Client: The target is a DivIVA domain-containing protein from Microbacterium, with the sequence MRSGDIRLKQFGEGPTGLFRFFSERFQADEVDEFLEQCARSLEAGERGFANAPLRGDDIVVKQFRYTRVGRGYDPDEVDDYLDEIVVALREYEMPTEAAEA

The starting minibinder is SKELERLLKELKEALDELIEFAEKHPDNEKLIEAVGFIIRLLRNAPKMDGRTAEVLGNKIKEVLNKIAEEFPEIKGLVERIKRLVDKVVEVVAQ

Consultant: Every structure and binding outcome here is a computational prediction, and none comes from an assay.

Client: Say we put R51N into the binder's third helix, where Arg51 pairs with target Asp57 and lies against the like-charged Arg90. Predicted gain, loss, or no real change?

Consultant: A predicted loss. The variant has no reliably modelled binding position. Asparagine is short and neutral, so giving up the Asp57 salt bridge probably outweighs any relief from repulsion.

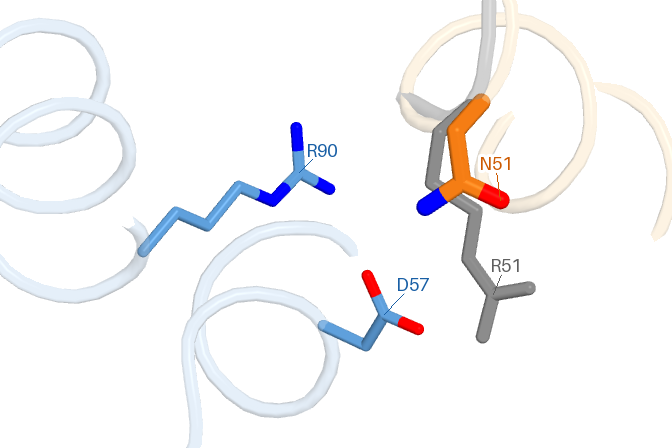
R51N laid onto the parent's pose near target Asp57 and Arg90, with the old side chain gray, the new one orange and target residues blue. Each close-up shows one of several predicted models, with close polar atoms joined by dashes; the text counts only contacts that most of the models share.

Client: Lys59, on the same helix, rests against target Val61. Should K59D be considered a gain-of-binding variant?

Consultant: No, it is predicted to lose binding heavily, and its placement is uncertain. Aspartate probably cannot replace lysine's long carbon stem, and it brings negative charge toward an acidic target.

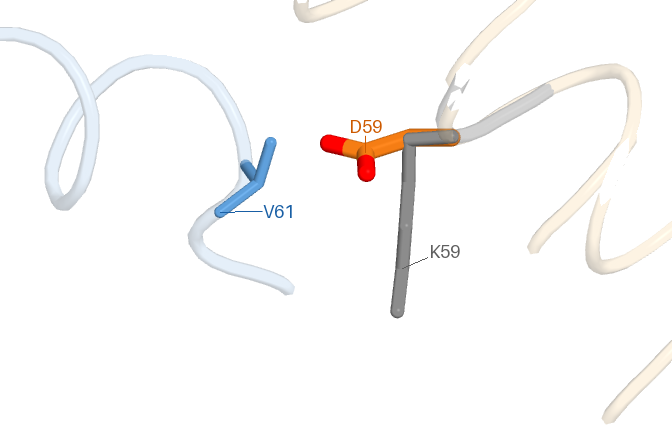
K59D laid onto the parent's pose beside target Val61.

Client: Asn44, in the binder's second helix, hydrogen-bonds to target Asp83. Does N44R bind more tightly or more loosely than the parent sequence?

Consultant: More tightly, by prediction. Arg44 forms salt bridges with target Asp80 and Asp83 and lies along Asp79. A long cation suits this acidic cluster, apparently outweighing lost contacts with target Phe19, Phe21 and Tyr66. N44R joins the parent sequence.

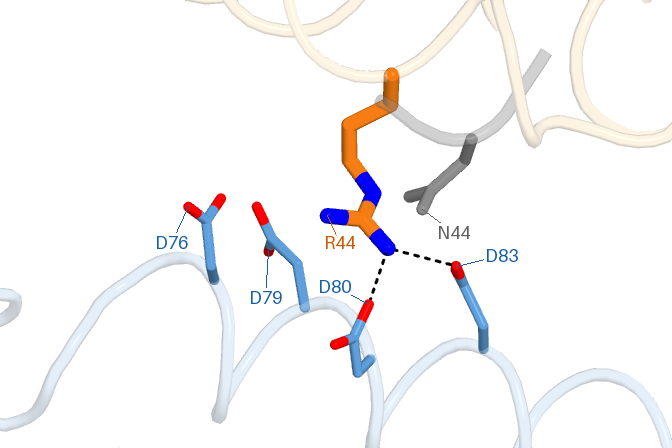
N44R among target Asp76, Asp79, Asp80 and Asp83.

Client: Thr52, in the third helix, touches target Val60 and hydrogen-bonds to Arg90. Is T52E expected to increase affinity?

Consultant: No change is expected, so the parent stays. Glu52 keeps the Val60 contact, loses the hydrogen bond and sits near the like-charged target Asp83, all at little apparent cost.

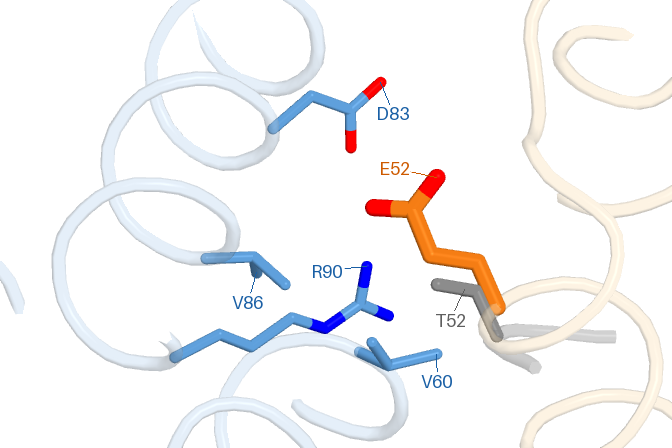
T52E near target Val60, Asp83 and Arg90.

Client: Arg40, in the second helix, hydrogen-bonds to the backbone of target Val60 and Lys62. Does R40N, together with T52Q at that Val60 and Arg90 contact, strengthen the binder's hold?

Consultant: No, predicted binding gets weaker. Asn40 only grazes target Lys62 and Gln63, while Gln52 meets Val60 and Val86. The lost backbone bonds are a plausible cause, but the pair doesn't separate the swaps.

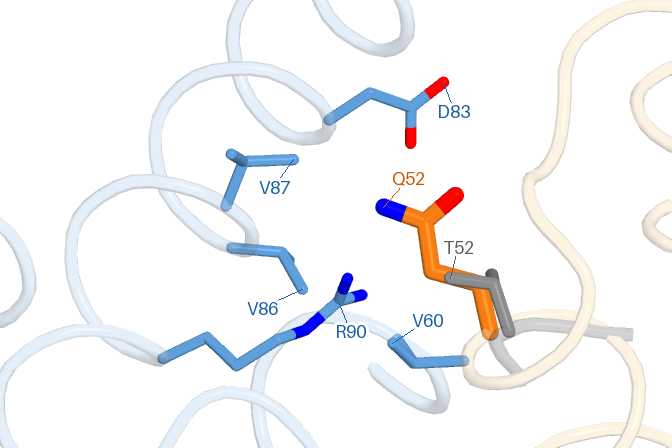
T52Q near target Val60, Val86 and Arg90.

Client: Say we replace that backbone-binding arginine through R40Q alone. Gain, loss, or no real change?

Consultant: A predicted loss. Gln40 retains the bond to target Lys62 but not to Val60. This suggests the position needs more reach, a positive charge, or both.

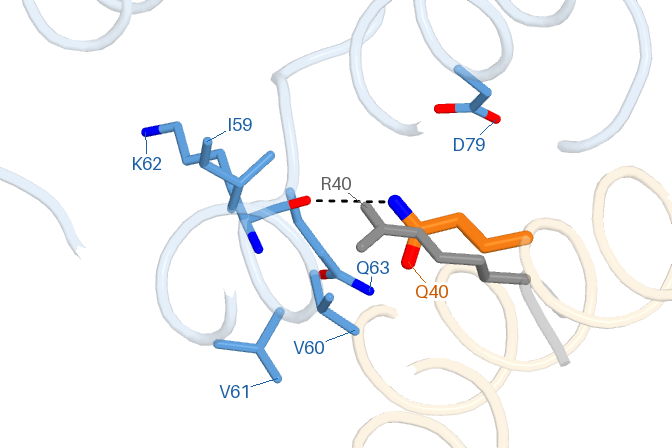
R40Q beside target Val60, Lys62 and Asp79.

Client: Gly36, in the second helix, just brushes target Gln63. Should G36Y be considered a gain-of-binding variant?

Consultant: Yes, it is predicted to gain binding. Tyr36 nestles against target Phe26, Gln63 and Tyr66 and hydrogen-bonds to the backbone of Lys62 and Phe64, while binder Phe37 picks up contact with Lys62. The ring probably fills vacant space, with its hydroxyl anchoring it. G36Y is carried forward.

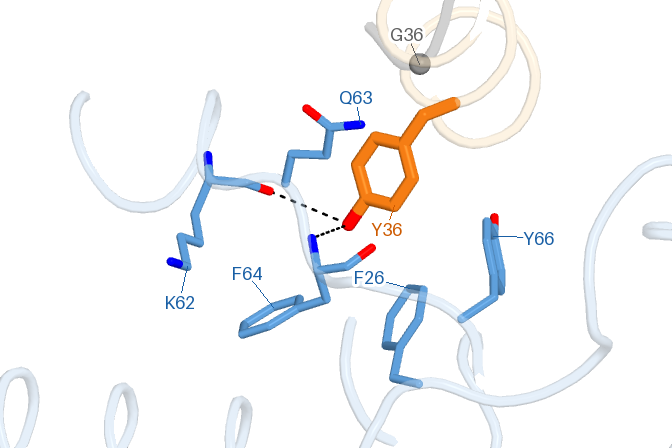
G36Y with target Phe26, Lys62, Gln63, Phe64 and Tyr66.

Client: Val55, in the third helix, sits against target Asp57 and Val60. Does V55K bind more tightly or more loosely than the parent sequence?

Consultant: More loosely, in the prediction. Lys55 keeps both contacts and reaches target Val61, but forms no salt bridge with Asp57. A compact, nonpolar side chain may suit this spot better.

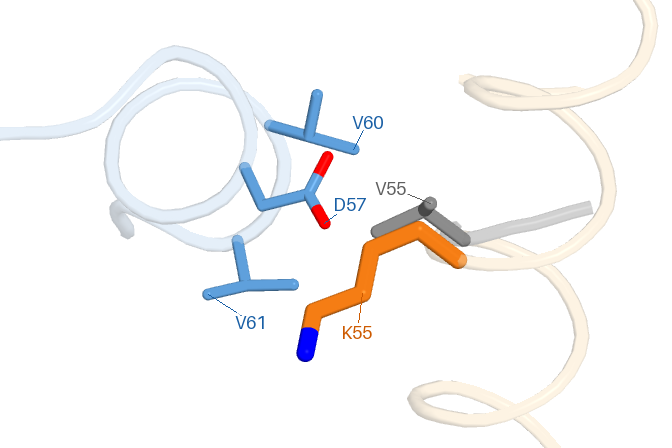
V55K near target Asp57, Val60 and Val61.

Client: Asp16, in the first helix, forms a salt bridge with target Arg20. Is D16K expected to increase affinity?

Consultant: No change is expected. Lys16 finds no lasting partner on the target, so that bridge seems dispensable. The parent stays.

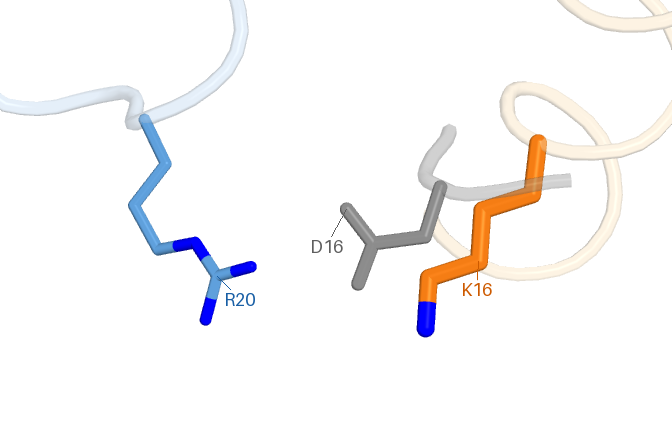
D16K near target Arg20.

Client: Arg43, in the second helix, pairs with target Asp76 and Asp79. Does R43L strengthen the hold?

Consultant: No, predicted binding stays roughly where it was. Leu43 makes no consistent contact with the target. Perhaps the neighbouring binder Arg44 serves the acidic cluster well enough.

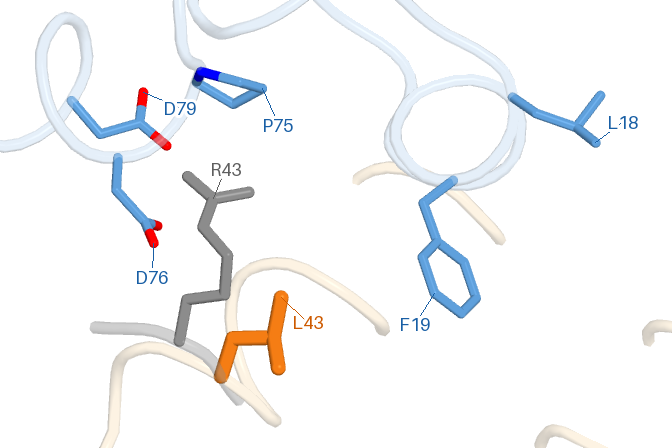
R43L near target Phe19, Asp76 and Asp79.

Client: Say we trade the same two salt bridges for a ring, with R43F. Gain, loss, or no real change?

Consultant: No real change is predicted. Phe43 also fails to settle against the target, so hydrophobic bulk appears to buy nothing here. The parent keeps Arg43.

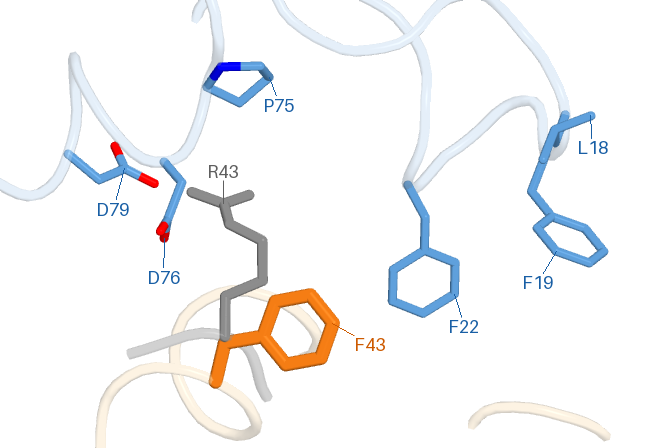
R43F near target Phe19, Phe22, Asp76 and Asp79.

Client: Leu56, in the third helix, only skims target Val60. Should L56I be considered a gain-of-binding variant?

Consultant: No, a large loss is predicted. Ile56 presses on Val60, but the binder repositions. Despite new contacts from binder Glu33, Arg40 and Arg44, Tyr36 loses its hold on target Phe26, Gln63 and the Phe64 backbone. Isoleucine's branching near the backbone may disturb how the helices sit.

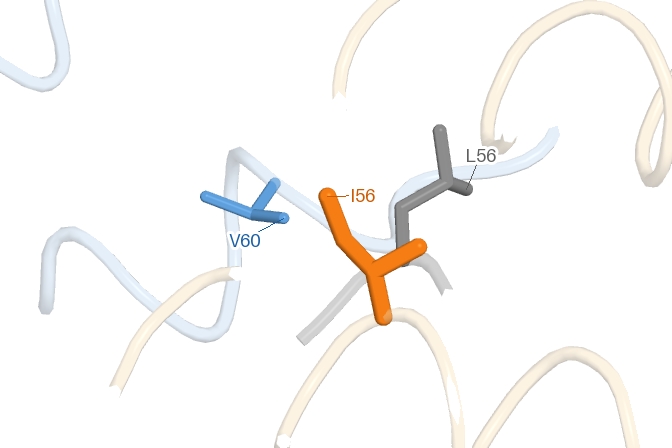
L56I beside target Val60.

Client: And does L56A, at that same light contact, bind more tightly or more loosely than the parent sequence?

Consultant: More loosely, by prediction, though the drop is smaller. Ala56 hardly reaches Val60, the binder again moves, and the same Tyr36 contacts go. Leucine's shape may support the binding arrangement indirectly.

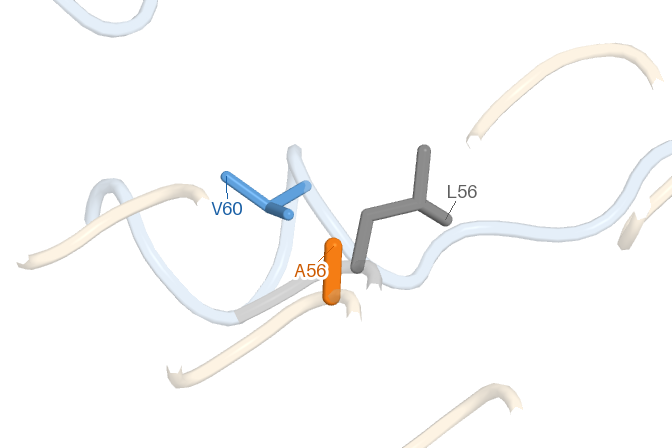
L56A beside target Val60.

Client: Glu33, in the second helix, leans on target Gln63, and Val55 meets Asp57 and Val60. Is E33R with V55T expected to increase affinity?

Consultant: No, a decrease is expected. Both keep their contacts, with Arg33 adding a hydrogen bond to Gln63 and Thr55 one to Asp57. The contacts don't explain the drop, and neither swap can be singled out.

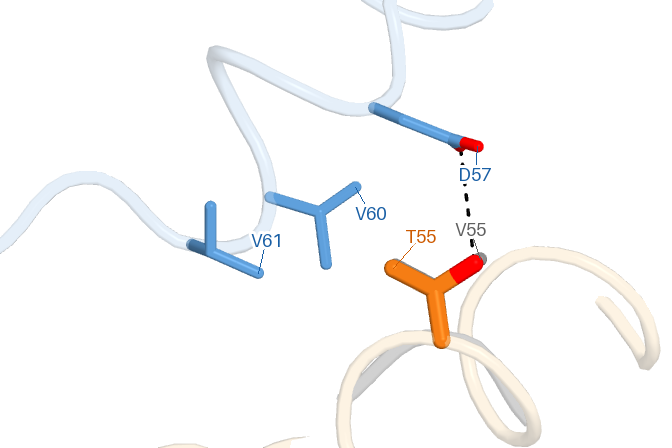
V55T near target Asp57, Val60 and Val61.

Client: Asp16 pairs with target Arg20, while Thr52 contacts Val60 and Arg90. Does D16Y with T52S strengthen the hold?

Consultant: No, modelled binding stays about level, and the parent stands. Tyr16 meets target Phe22, Ser52 preserves threonine's contacts, and binder Glu33 gains a backbone hydrogen bond with Gln63. Tyr36 loses the same contacts as in the Leu56 variants, so that loss alone may not explain their decline.

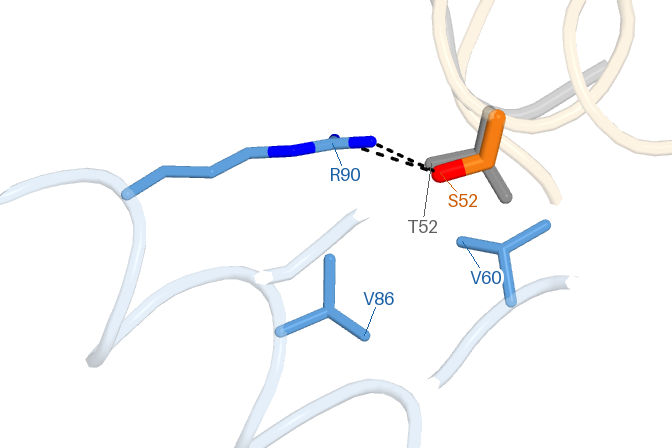
T52S near target Val60, Val86 and Arg90.

Client: Ile32, in the second helix, grazes target Gln63, and Asp49, in the following loop, pairs with Arg90. Say we make I32E and D49E. Gain, loss, or no real change?

Consultant: No real change is predicted. Glu32 remains marginal and Glu49 keeps the salt bridge, so either acid seems able to reach Arg90. Neither swap is kept.

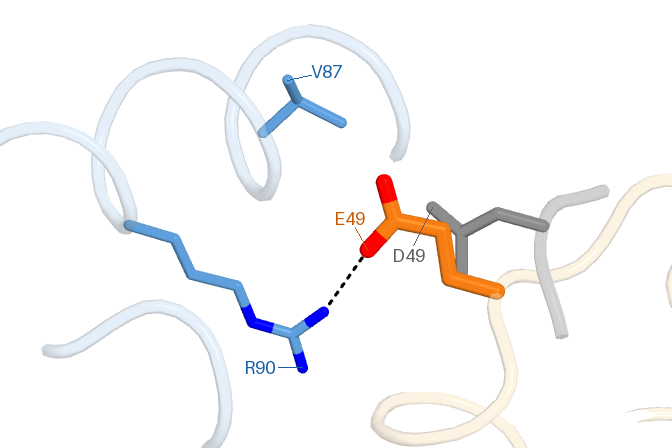
D49E near target Val87 and Arg90.

Client: In the current parent, Arg40 bonds to the backbone of target Val60 and pairs with Asp79, while Asp16 pairs with Arg20. Should D16T with R40K be considered a gain-of-binding variant?

Consultant: Yes, a gain is predicted, and both swaps are carried forward. Lys40 keeps the Val60 bond but not the Asp79 bridge, and Thr16 has no persistent partner. The contacts don't explain the gain, and neither swap alone can be credited. Lysine does share the length and charge that asparagine and glutamine lack.

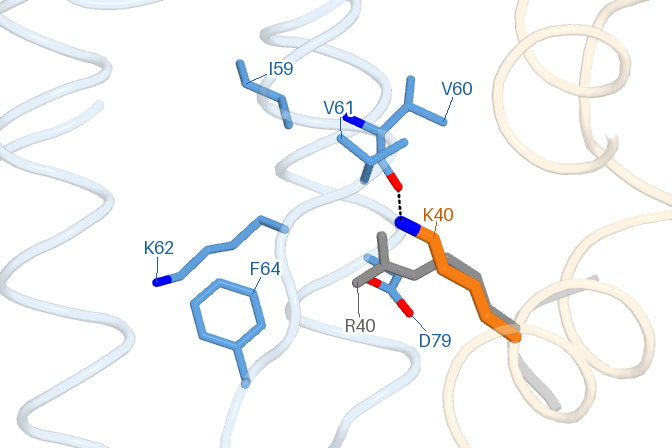
R40K near target Val60, Lys62 and Asp79.

Client: Thr52 still touches target Val60 and bonds to Arg90. Does T52A bind more tightly or more loosely than the parent sequence?

Consultant: Neither; it is predicted to bind about as well, so threonine stays. Ala52 keeps only the Val60 contact. The binder shifts, Glu33 gains a backbone bond with target Gln63, and Tyr36 loses contact with Phe26, Gln63 and the Phe64 backbone. The Arg90 hydrogen bond again looks optional.

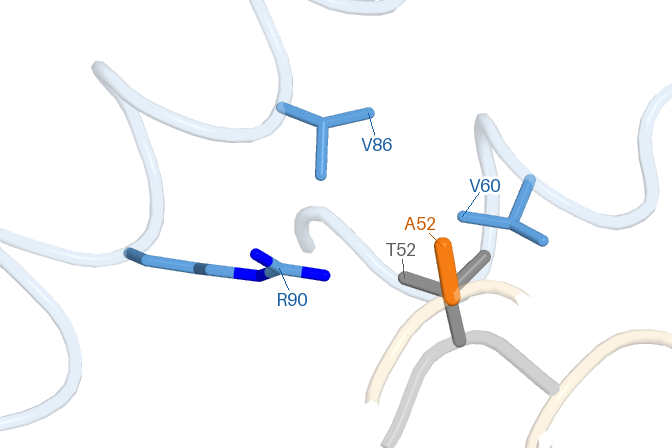
T52A near target Val60, Val86 and Arg90.

Client: Which design comes out best overall?

Consultant: The one carrying D16T, G36Y, R40K and N44R. Its predicted binding is far better than the starting design's, with a confidently modelled interface. Its sequence is SKELERLLKELKEALTELIEFAEKHPDNEKLIEAVYFIIKLLRRAPKMDGRTAEVLGNKIKEVLNKIAEEFPEIKGLVERIKRLVDKVVEVVAQ

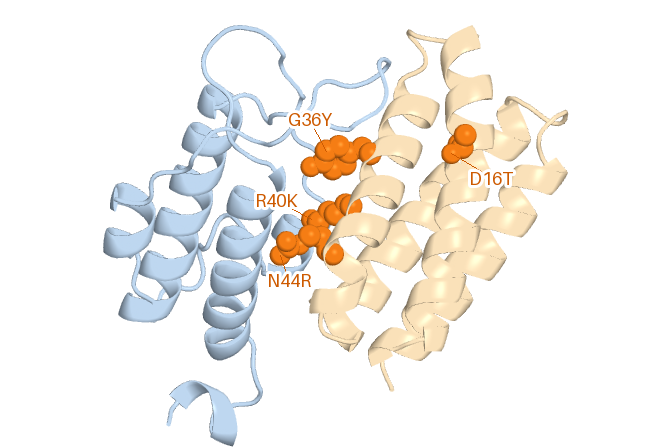
The final complex, with the target pale blue, the binder pale orange and side chains that differ from the start as orange spheres.

Client: So what does this target want from a binder?

Consultant: The predictions favor a second helix that fills space and supplies positive charge. That means tyrosine at binder position 36, against target Phe26 and Tyr66, arginine at 44 for the acidic cluster around Asp80 and Asp83, and a long cation at 40 reaching the Val60 backbone. Binder Phe37 covers target Val61 to Gln63, and Lys47 pairs with Asp80, though neither is varied here.

On the third helix, they favor keeping Arg51 for target Asp57, compact Val55 against Val60, Lys59 along Val61, and leucine at 56. Binder positions 16, 43 and 52 look tolerant, and either acid at 49 pairs with target Arg90.

They argue against neutral amides at 40, asparagine at 51, lysine at 55, aspartate at 59, and isoleucine or alanine at 56. Extra contacts alone are no guarantee of better predicted binding.